# An antibody Fv against a Pseudomonas anti-anti-sigma factor

The Fv covered a largely helical surface of a Pseudomonas anti-anti-sigma factor, where alanines and leucines lay alongside a glutamine and loops bearing acidic and hydrophobic side chains.

Target sequence: MIAAESQNGVTRMAVQGEMTIYTAAELAAAWRPWLANPQSWELDLTQVPEMDGAGLQLLLLAQRELSAAGVALSLLATSPAVEQVLELCRLNSHFQGQHRA

Starting Fv: VH: EVQLVESGAEVKKPGSSVKVSCKASGDNFLIYALSWVRQAPGQGLEWMGGIEPLSGRTNYAQKFQGRVTITADESTSTAYMELSSLRSEDTAVYYCARAGIGFGEGGVLGLVMDVWGQGTTVTVSS VL: QSALTQPASVSGSLGQSVTISCTGSSSDIGGGNYVSWYQQHPGKAPNLMIYDTKRASGVSNRFSGSKSGNTASLTISGLQAEDEADYYCSSFIGGLAAVFGGGTKLTVL

In silico complex, binder last:
């Protein structure tokens, strides 16, 4: 489940629920309209209680799609579960936006 | 230069078990799911099951429920598939494969096996 | 029994084109499922050729994939001797699970 809105050339998006191999297809479908003519994404992942490798791959794929369109993906905030996955996979700084230090 | 290297060929008697290993190198073991696919002589590919290493979650094809166990060891970047109560029809080549996700046309999401091990021949005979 | 139906064999002459079909239910293909194609030479592991309708890295543009309704198709143009192999379709059906077609032996005449 996602809640998203666009304002001033930025899509701010909150993801609620797990990001796993079992939810990735539903989440990808929800993301599709926001990838079609994209703006930069600011993701709030504080309500994601679990992330596995499929959830992480989905983030990487979305980032790559946005980058190909000349825009960025950044993480506004993460749950402890998401933070742990990023740390274990050595991706702590991979999604940091320059403007949010 | 991602590689999956499986353990060597095995000859087993009916009723025994086999445990095949699959060691991943050149990638981050935790990011990708791993699947096991077998192929009996002259037959097609048959998905057996898979594991998601970060969560430890597994899923098994119904045909193999109760006989197959798939595990992962992060510290050695190695997955294992154990098949018990072997029968002659379990004679096959057993492949491990890395499973990644991607967007298809229209944003459809899929899971594909983009890197395969060399296969482990298991022969079950009296 | 395979949930996806492929012809057991197809043949074509050098330089021609062939198409291999993969038909399933609406839940296996027709619902917009992601279908992949694998090539397997004798004694070798399968290689990913097509994911959905896109070519895998390093795959010749002679290979193309399409899908419509309950059918996915692999088309190989400009047939070469090295294309002689077995070809499998596969559909992602959720979670970690996939199903395979029965395979198609391509003979290059």
């Amino acid at each position: 489940m996602i809640a998203a809105e666009s304002q001033n050339g930025v899509t701010r998006m909150a993801v609620q629920g797990e990001m796993t191999i079992y939810t990735a297809a539903e989440l990808a479908a929800a993301w599709r309209p926001w990838l079609a003519n994209p703006q930069s994404w600011e993701l709030d992942l504080t309500q994601v209680p679990e992330m596995d490798g499929a959830g992480l791959q989905l983030l990487l794929l979305a980032q790559r799609e946005l980058s190909a369109a000349g825009v960025a993906l950044s993480l506004l905030a993460t749950s402890p579960a998401v933070e742990q996955v990023l740390e274990l996979c050595r991706l702590n700084s991979h999604f940091q936006g320059q403007h949010r230090a | 230069e991602v590689q999956l290297v499986e353990s060597g060929a095995e000859v087993k008697k009916p009723g025994s078990s086999v445990k095949v290993s699959c060691k991943a190198s050149g990638d981050n073991f935790l990011i990708y799911a791993l699947s096991w696919v077998r192929q009996a002589p002259g037959q097609g590919l048959e998905w057996m099951g898979g594991i998601e290493p970060l969560s430890g979650r597994t899923n098994y094809a119904q045909k193999f429920q109760g006989r197959v166990t798939i595990t992962a060891d992060e510290s050695t970047s190695t997955a294992y598939m154990e098949l018990s109560s072997l029968r002659s029809e379990d004679t096959a080549v057993y492949y491990c494969a890395r499973a990644g996700i991607g967007f298809g046309e229209g944003g459809v999401l899929g899971l594909v096996m983009d890197v395969w091990g060399q296969g482990t021949t298991v022969t079950v005979s009296s | 029994q395979s949930a996806l139906t492929q012809p057991a064999s197809v043949s074509g002459s050098l330089g021609q084109s062939v198409t291999i079909s993969c038909t399933g239910s609406s839940s296996d293909i027709g619902g917009g499922n992601y279908v992949s194609w694998y090539q397997q030479h004798p004694g070798k592991a399968p290689n990913l050729m097509i994911y959905d309708t896109k070519r895998a890295s390093g795959v010749s543009n002679r290979f193309s994939g399409s899908k419509s309704g309950n059918t996915a198709s692999l088309t190989i143009s400009g047939l070469q001797a090295e294309d002689e192999a077995d070809y499998y379709c596969s559909s992602f059906i959720g979670g970690l699970a996939a199903v395979f077609g029965g395979g198609t032996k391509l003979t290059v005449l």

All structures and outcomes came from computation rather than experiment. Binder residues carry H: (heavy chain) or L: (light chain), target residues have no prefix, and numbering is sequential along each chain. Each variant was made from the best design so far, the parent, and replaced it only if predicted to be better.

## 1. H:L30V + H:R57A + H:T58Y

H:R57, in CDR-H2, formed salt bridges with E18 and E50 and lay against Y22. H:L30 grazed G53, L88 and C89, and H:T58 grazed Y22. Predicted binding was weaker than the parent's. Alanine kept the Y22 contact without the salt bridges, while the other positions stayed peripheral. No single substitution could be blamed.

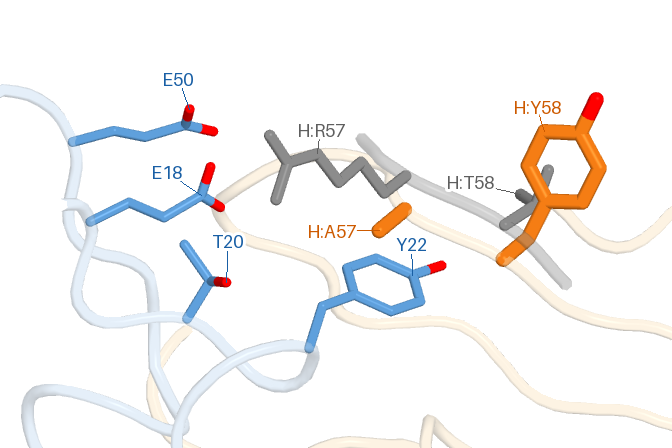
H:R57A and H:T58Y near E18, Y22 and E50, with old side chains gray, new ones orange and target residues blue. Only one of the repeated predictions is pictured each time, with dashes for its possible hydrogen bonds; a bond that most other predictions lack is treated as absent in the text.

## 2. H:R57N + H:I101L

The salt-bridging arginine was replaced along with H:I101 of CDR-H3, which contacted Q57, L58 and L61. Calculations indicated that the pair favored complex formation, and both were carried forward. Asparagine only brushed Y22. Leucine kept a backbone hydrogen bond to Q57 and settled against A54, Q57 and L58, while H:L109 gained L58. Better hydrophobic fit may have mattered more than the salt bridges.

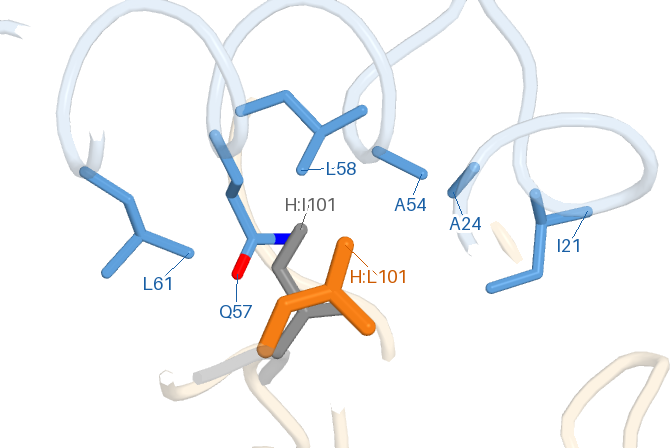
H:I101L among A54, Q57, L58 and L61.

## 3. H:E52S + H:A99N

H:E52 rested against D52, despite their like charges, and hydrogen-bonded to the G53 backbone. H:A99 grazed Q57. In the model, this variant looked like a large step backward. Serine lost the hydrogen bond and scarcely reached D52, while asparagine added nothing. The glutamate's contacts may have outweighed any repulsion, although its effect was not isolated.

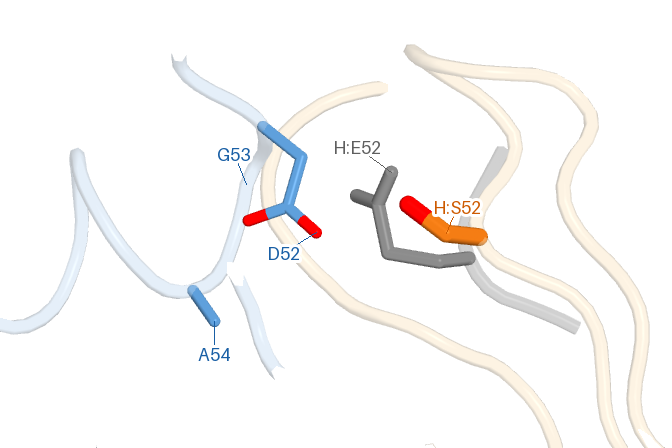
H:E52S beside D52, G53 and A54.

## 4. H:I31V + H:A99D

H:I31, in CDR-H1, contacted L56 and C89 and bonded through its backbone to Q57, which H:A99 grazed. Computed binding was about equivalent to the parent's. Valine kept the hydrogen bond and met Q57 and C89, apparently an adequate substitute. Aspartate stayed marginal.

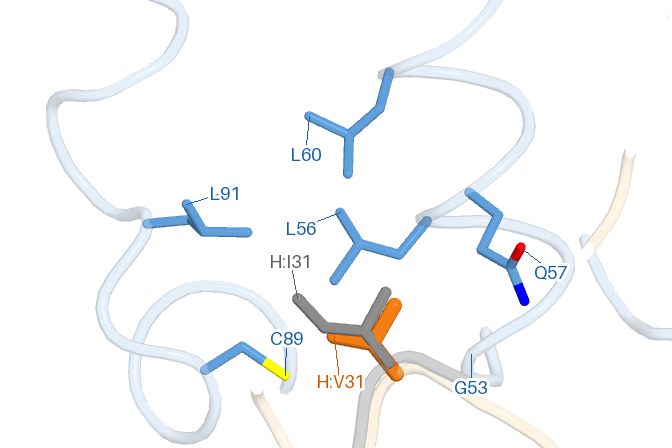
H:I31V near L56, Q57 and C89.

## 5. H:L101G + H:G106S

H:L101 lay against A54, Q57 and L58, and the H:G106 backbone bonded to R32. Calculations indicated that the pair strongly disfavored complex formation. H:G101 retained only its backbone bond to Q57, the R32 bond vanished, and H:L109 lost A25 and A28. Both an emptied hydrophobic site and an altered loop shape could have contributed.

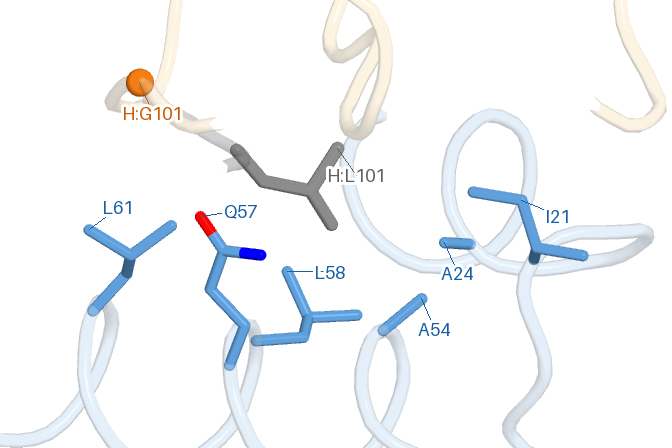
H:L101G facing A54, Q57 and L58.

## 6. H:A33T + H:L54K + H:L109V

H:A33 had no stable contact, H:L54 met D52 and V85, and H:L109 spanned A24, A25, A28 and L58. The modelled variant looked like a step backward. Threonine remained unengaged, lysine traded D52 packing for a bond to the M51 backbone, and valine reached only A25 and A28. Reduced nonpolar coverage was a plausible cause.

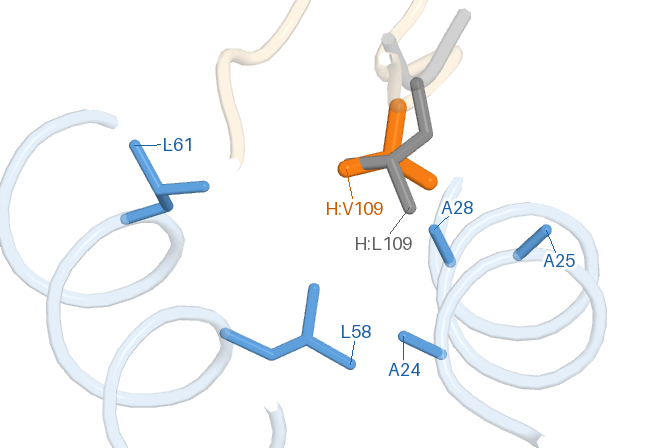
H:L109V beside A24, A25, A28 and L58.

## 7. L:G32Y

L:G32, in CDR-L1, made no lasting contact. Predicted binding was stronger than the parent's, and the tyrosine was retained. It lay against A25 and hydrogen-bonded to the I21 backbone, while H:L111 gained contact with I21. The aromatic ring probably extended the interface or supported neighboring loops.

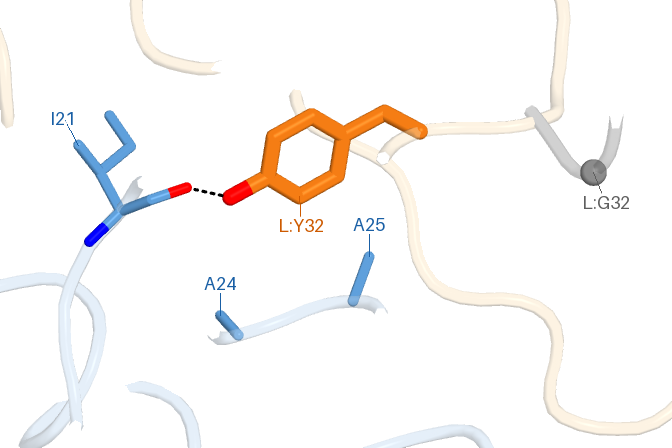
L:G32Y near I21, A24 and A25, with the old binder superposed on the new pose.

## 8. H:A33W + H:L54F + L:Y32Q

H:A33 grazed I21, H:L54 met D52 and V85, and L:Y32 engaged I21 and A25. By calculation, the combination disfavored complex formation. Tryptophan reached I21 and A54, and phenylalanine added G53, L88 and C89. However, glutamine made no stable contact, and H:I31 and H:L101 lost their packing against Q57. The added bulk may have displaced more useful contacts, with the lost tyrosine a possible further cost.

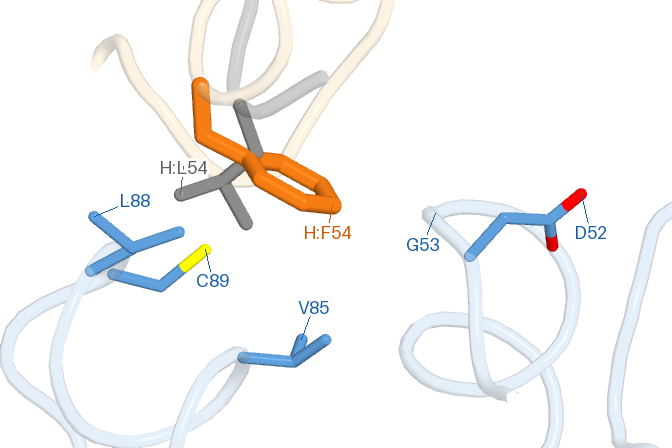
H:L54F near D52, V85, L88 and C89, with the old binder superposed on the new pose.

## 9. H:A99I

H:A99, at the start of CDR-H3, only grazed Q57. The prediction looked like a setback. Isoleucine brushed I21 and Q57, while H:L101 lost A54, H:F103 lost L35 and H:L109 lost A24. Despite gains elsewhere, the branched side chain seemed to unsettle the loop in this parent.

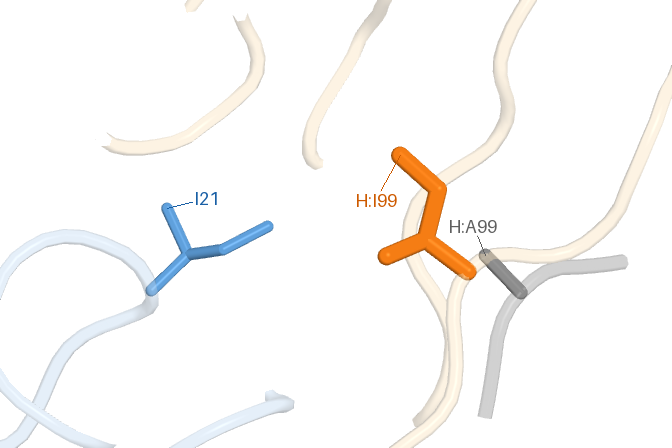
H:A99I beside I21.

## 10. H:N57R

H:N57 lightly touched Y22. Predicted affinity roughly matched the parent's, so asparagine stayed. Arginine lay against Y22 and restored the E50 salt bridge, whose benefit may have been cancelled by the cost of desolvating the charges.

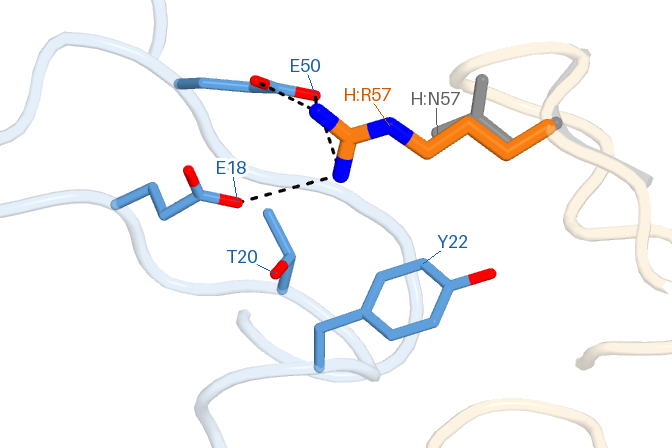
H:N57R near E18, Y22 and E50.

## 11. H:L54F + H:L101I + H:F103L

H:L54 contacted D52 and V85, H:L101 covered A54, Q57 and L58, and H:F103 spanned L35, L58, L61 and E65. Calculations indicated that the set strongly disfavored complex formation. H:F54 added L88, but H:I101 lost L58 and H:L103 kept only E65. Withdrawal from the target's leucine cluster was the likeliest explanation.

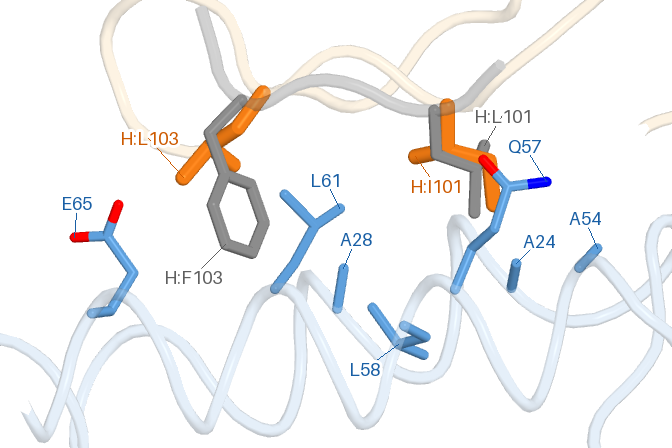
H:L101I and H:F103L facing A54, Q57, L58, L61 and E65.

## 12. L:Y32F

L:Y32 rested on A25 and bonded to the I21 backbone. In the model, removing its hydroxyl looked like a wash. Phenylalanine held no persistent contact, so direct contacts did not explain the tie, but the hydrogen bond appeared dispensable.

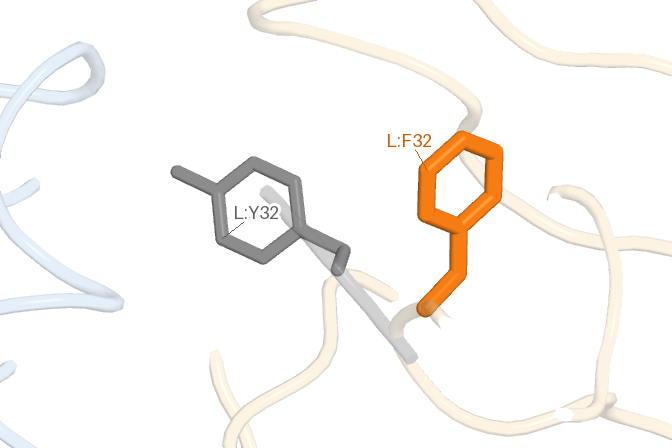
L:Y32F, with the old binder superposed on the new pose and no target residue near enough to draw.

## 13. H:L101D + L:G95V

H:L101 sat against A54, Q57 and L58, while L:G95, in CDR-L3, skimmed I21 and Y22. Predicted binding was far weaker than the parent's. The complex could not be modelled reliably, leaving the new contacts unknown. Burying a carboxylate on a nonpolar patch would probably be costly, though valine may also have contributed.

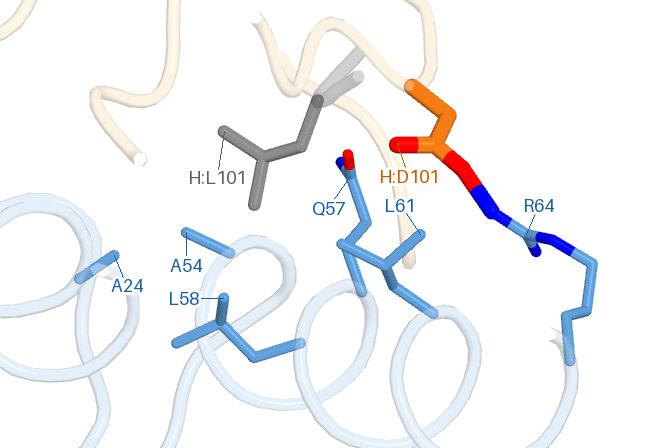
H:L101D near A54, Q57, L58 and L61.

## 14. H:I31A + H:L101F + L:N33Y

H:I31 contacted L56 and Q57, H:L101 covered A54, Q57 and L58, and L:N33 was unengaged. Calculations indicated that these substitutions disfavored complex formation. Alanine kept only the backbone bond to Q57, and tyrosine found no partner. Phenylalanine added A24, but H:L109 lost A25 and H:L111 lost I21, suggesting crowding in CDR-H3 alongside underpacking in CDR-H1.

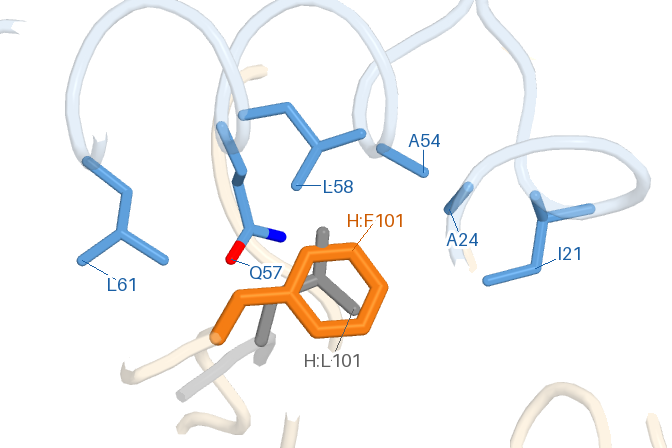
H:L101F among A24, A54, Q57 and L58.

## 15. H:Y32W + H:L111M + L:Y32W

H:Y32 lay against Q57, H:L111 against I21, and L:Y32 engaged I21 and A25. The computed result looked like a draw. Each replacement kept its packing partner, although L:W32 lacked the hydrogen bond to I21. These sites seemed to tolerate side chains of similar character.

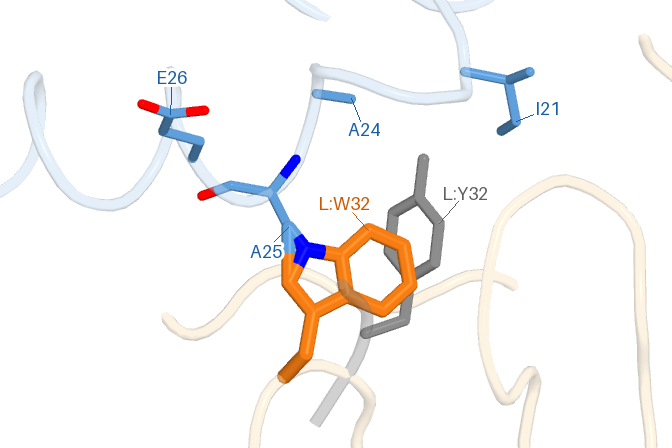
L:Y32W near I21, A25 and E26.

## 16. H:N57R + H:A99I + H:G110V

H:N57 grazed Y22, H:A99 grazed Q57, and H:G110, in CDR-H3, had no stable contact. Predicted binding was stronger than the parent's, and all three were kept. Arginine paired with E50, isoleucine met I21 and bonded through its backbone to Q57, and L:Y32 gained E26. Alone, H:N57R had been neutral and H:A99I unfavorable. Valine, though it found no partner, may therefore have shaped the loop to accommodate isoleucine, but it was never tested separately.

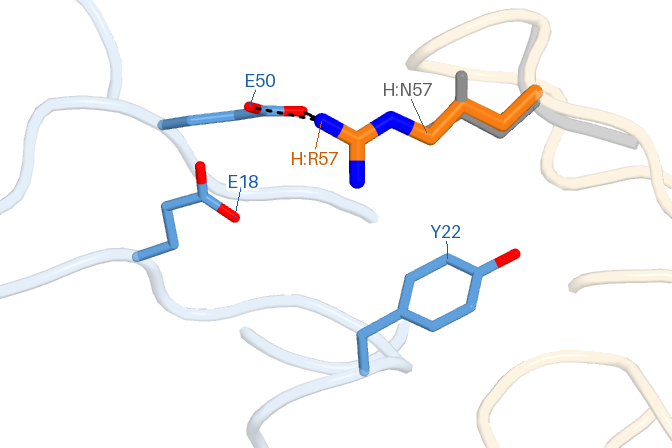
H:N57R beside E18, Y22 and E50.

## 17. L:G94R

L:G94, in CDR-L3, skimmed Y22. Calculations indicated that arginine was neutral toward complex formation, and it was not retained. It rested against Y22, a gain perhaps offset by H:L109 losing L58.

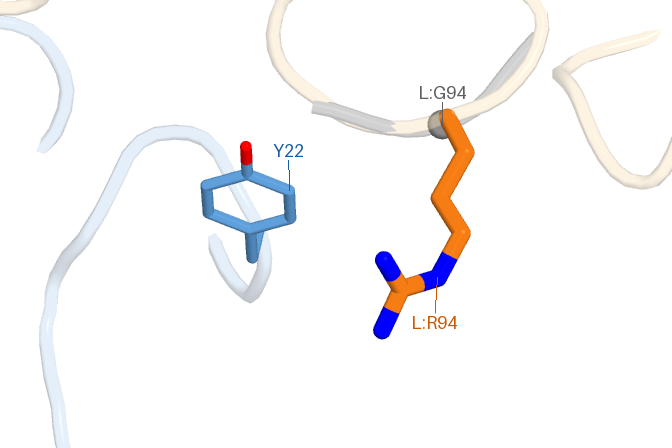
L:G94R beside Y22.

## What the target wants from a binder

Variant 16 was the best overall and was predicted to bind far better than the start. It carried H:A99I + H:I101L + H:G110V + L:G32Y, with the original H:R57 restored.

Final Fv: VH: EVQLVESGAEVKKPGSSVKVSCKASGDNFLIYALSWVRQAPGQGLEWMGGIEPLSGRTNYAQKFQGRVTITADESTSTAYMELSSLRSEDTAVYYCARIGLGFGEGGVLVLVMDVWGQGTTVTVSS VL: QSALTQPASVSGSLGQSVTISCTGSSSDIGGYNYVSWYQQHPGKAPNLMIYDTKRASGVSNRFSGSKSGNTASLTISGLQAEDEADYYCSSFIGGLAAVFGGGTKLTVL

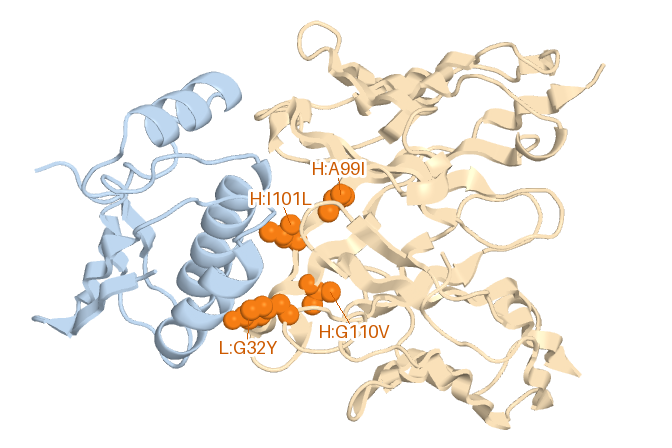
The final complex, with the target pale blue, the binder pale orange and side chains differing from the start as orange spheres.

The predictions favored a hydrophobic CDR-H3 fitted to the target's helices: leucine at H:101 over A54 and Q57, phenylalanine at H:103 on L35, L58 and L61, and leucine at H:109 across A24, A25 and A28. Backbone hydrogen bonds joined H:I31, H:I99 and H:L101 to Q57, and H:G106 to R32.

Around this core, they favored a branched aliphatic residue at H:31, glutamate at H:52, leucine at H:54 and an aromatic ring at L:32, with nonpolar side chains covering I21. Isoleucine at H:99 was favored only in combination, and the H:57 salt bridge offered little alone. Although the evidence came from combined substitutions, the predictions argued against shrinking or charging the hydrophobic core, shortening H:E52, or adding bulk at the expense of existing contacts.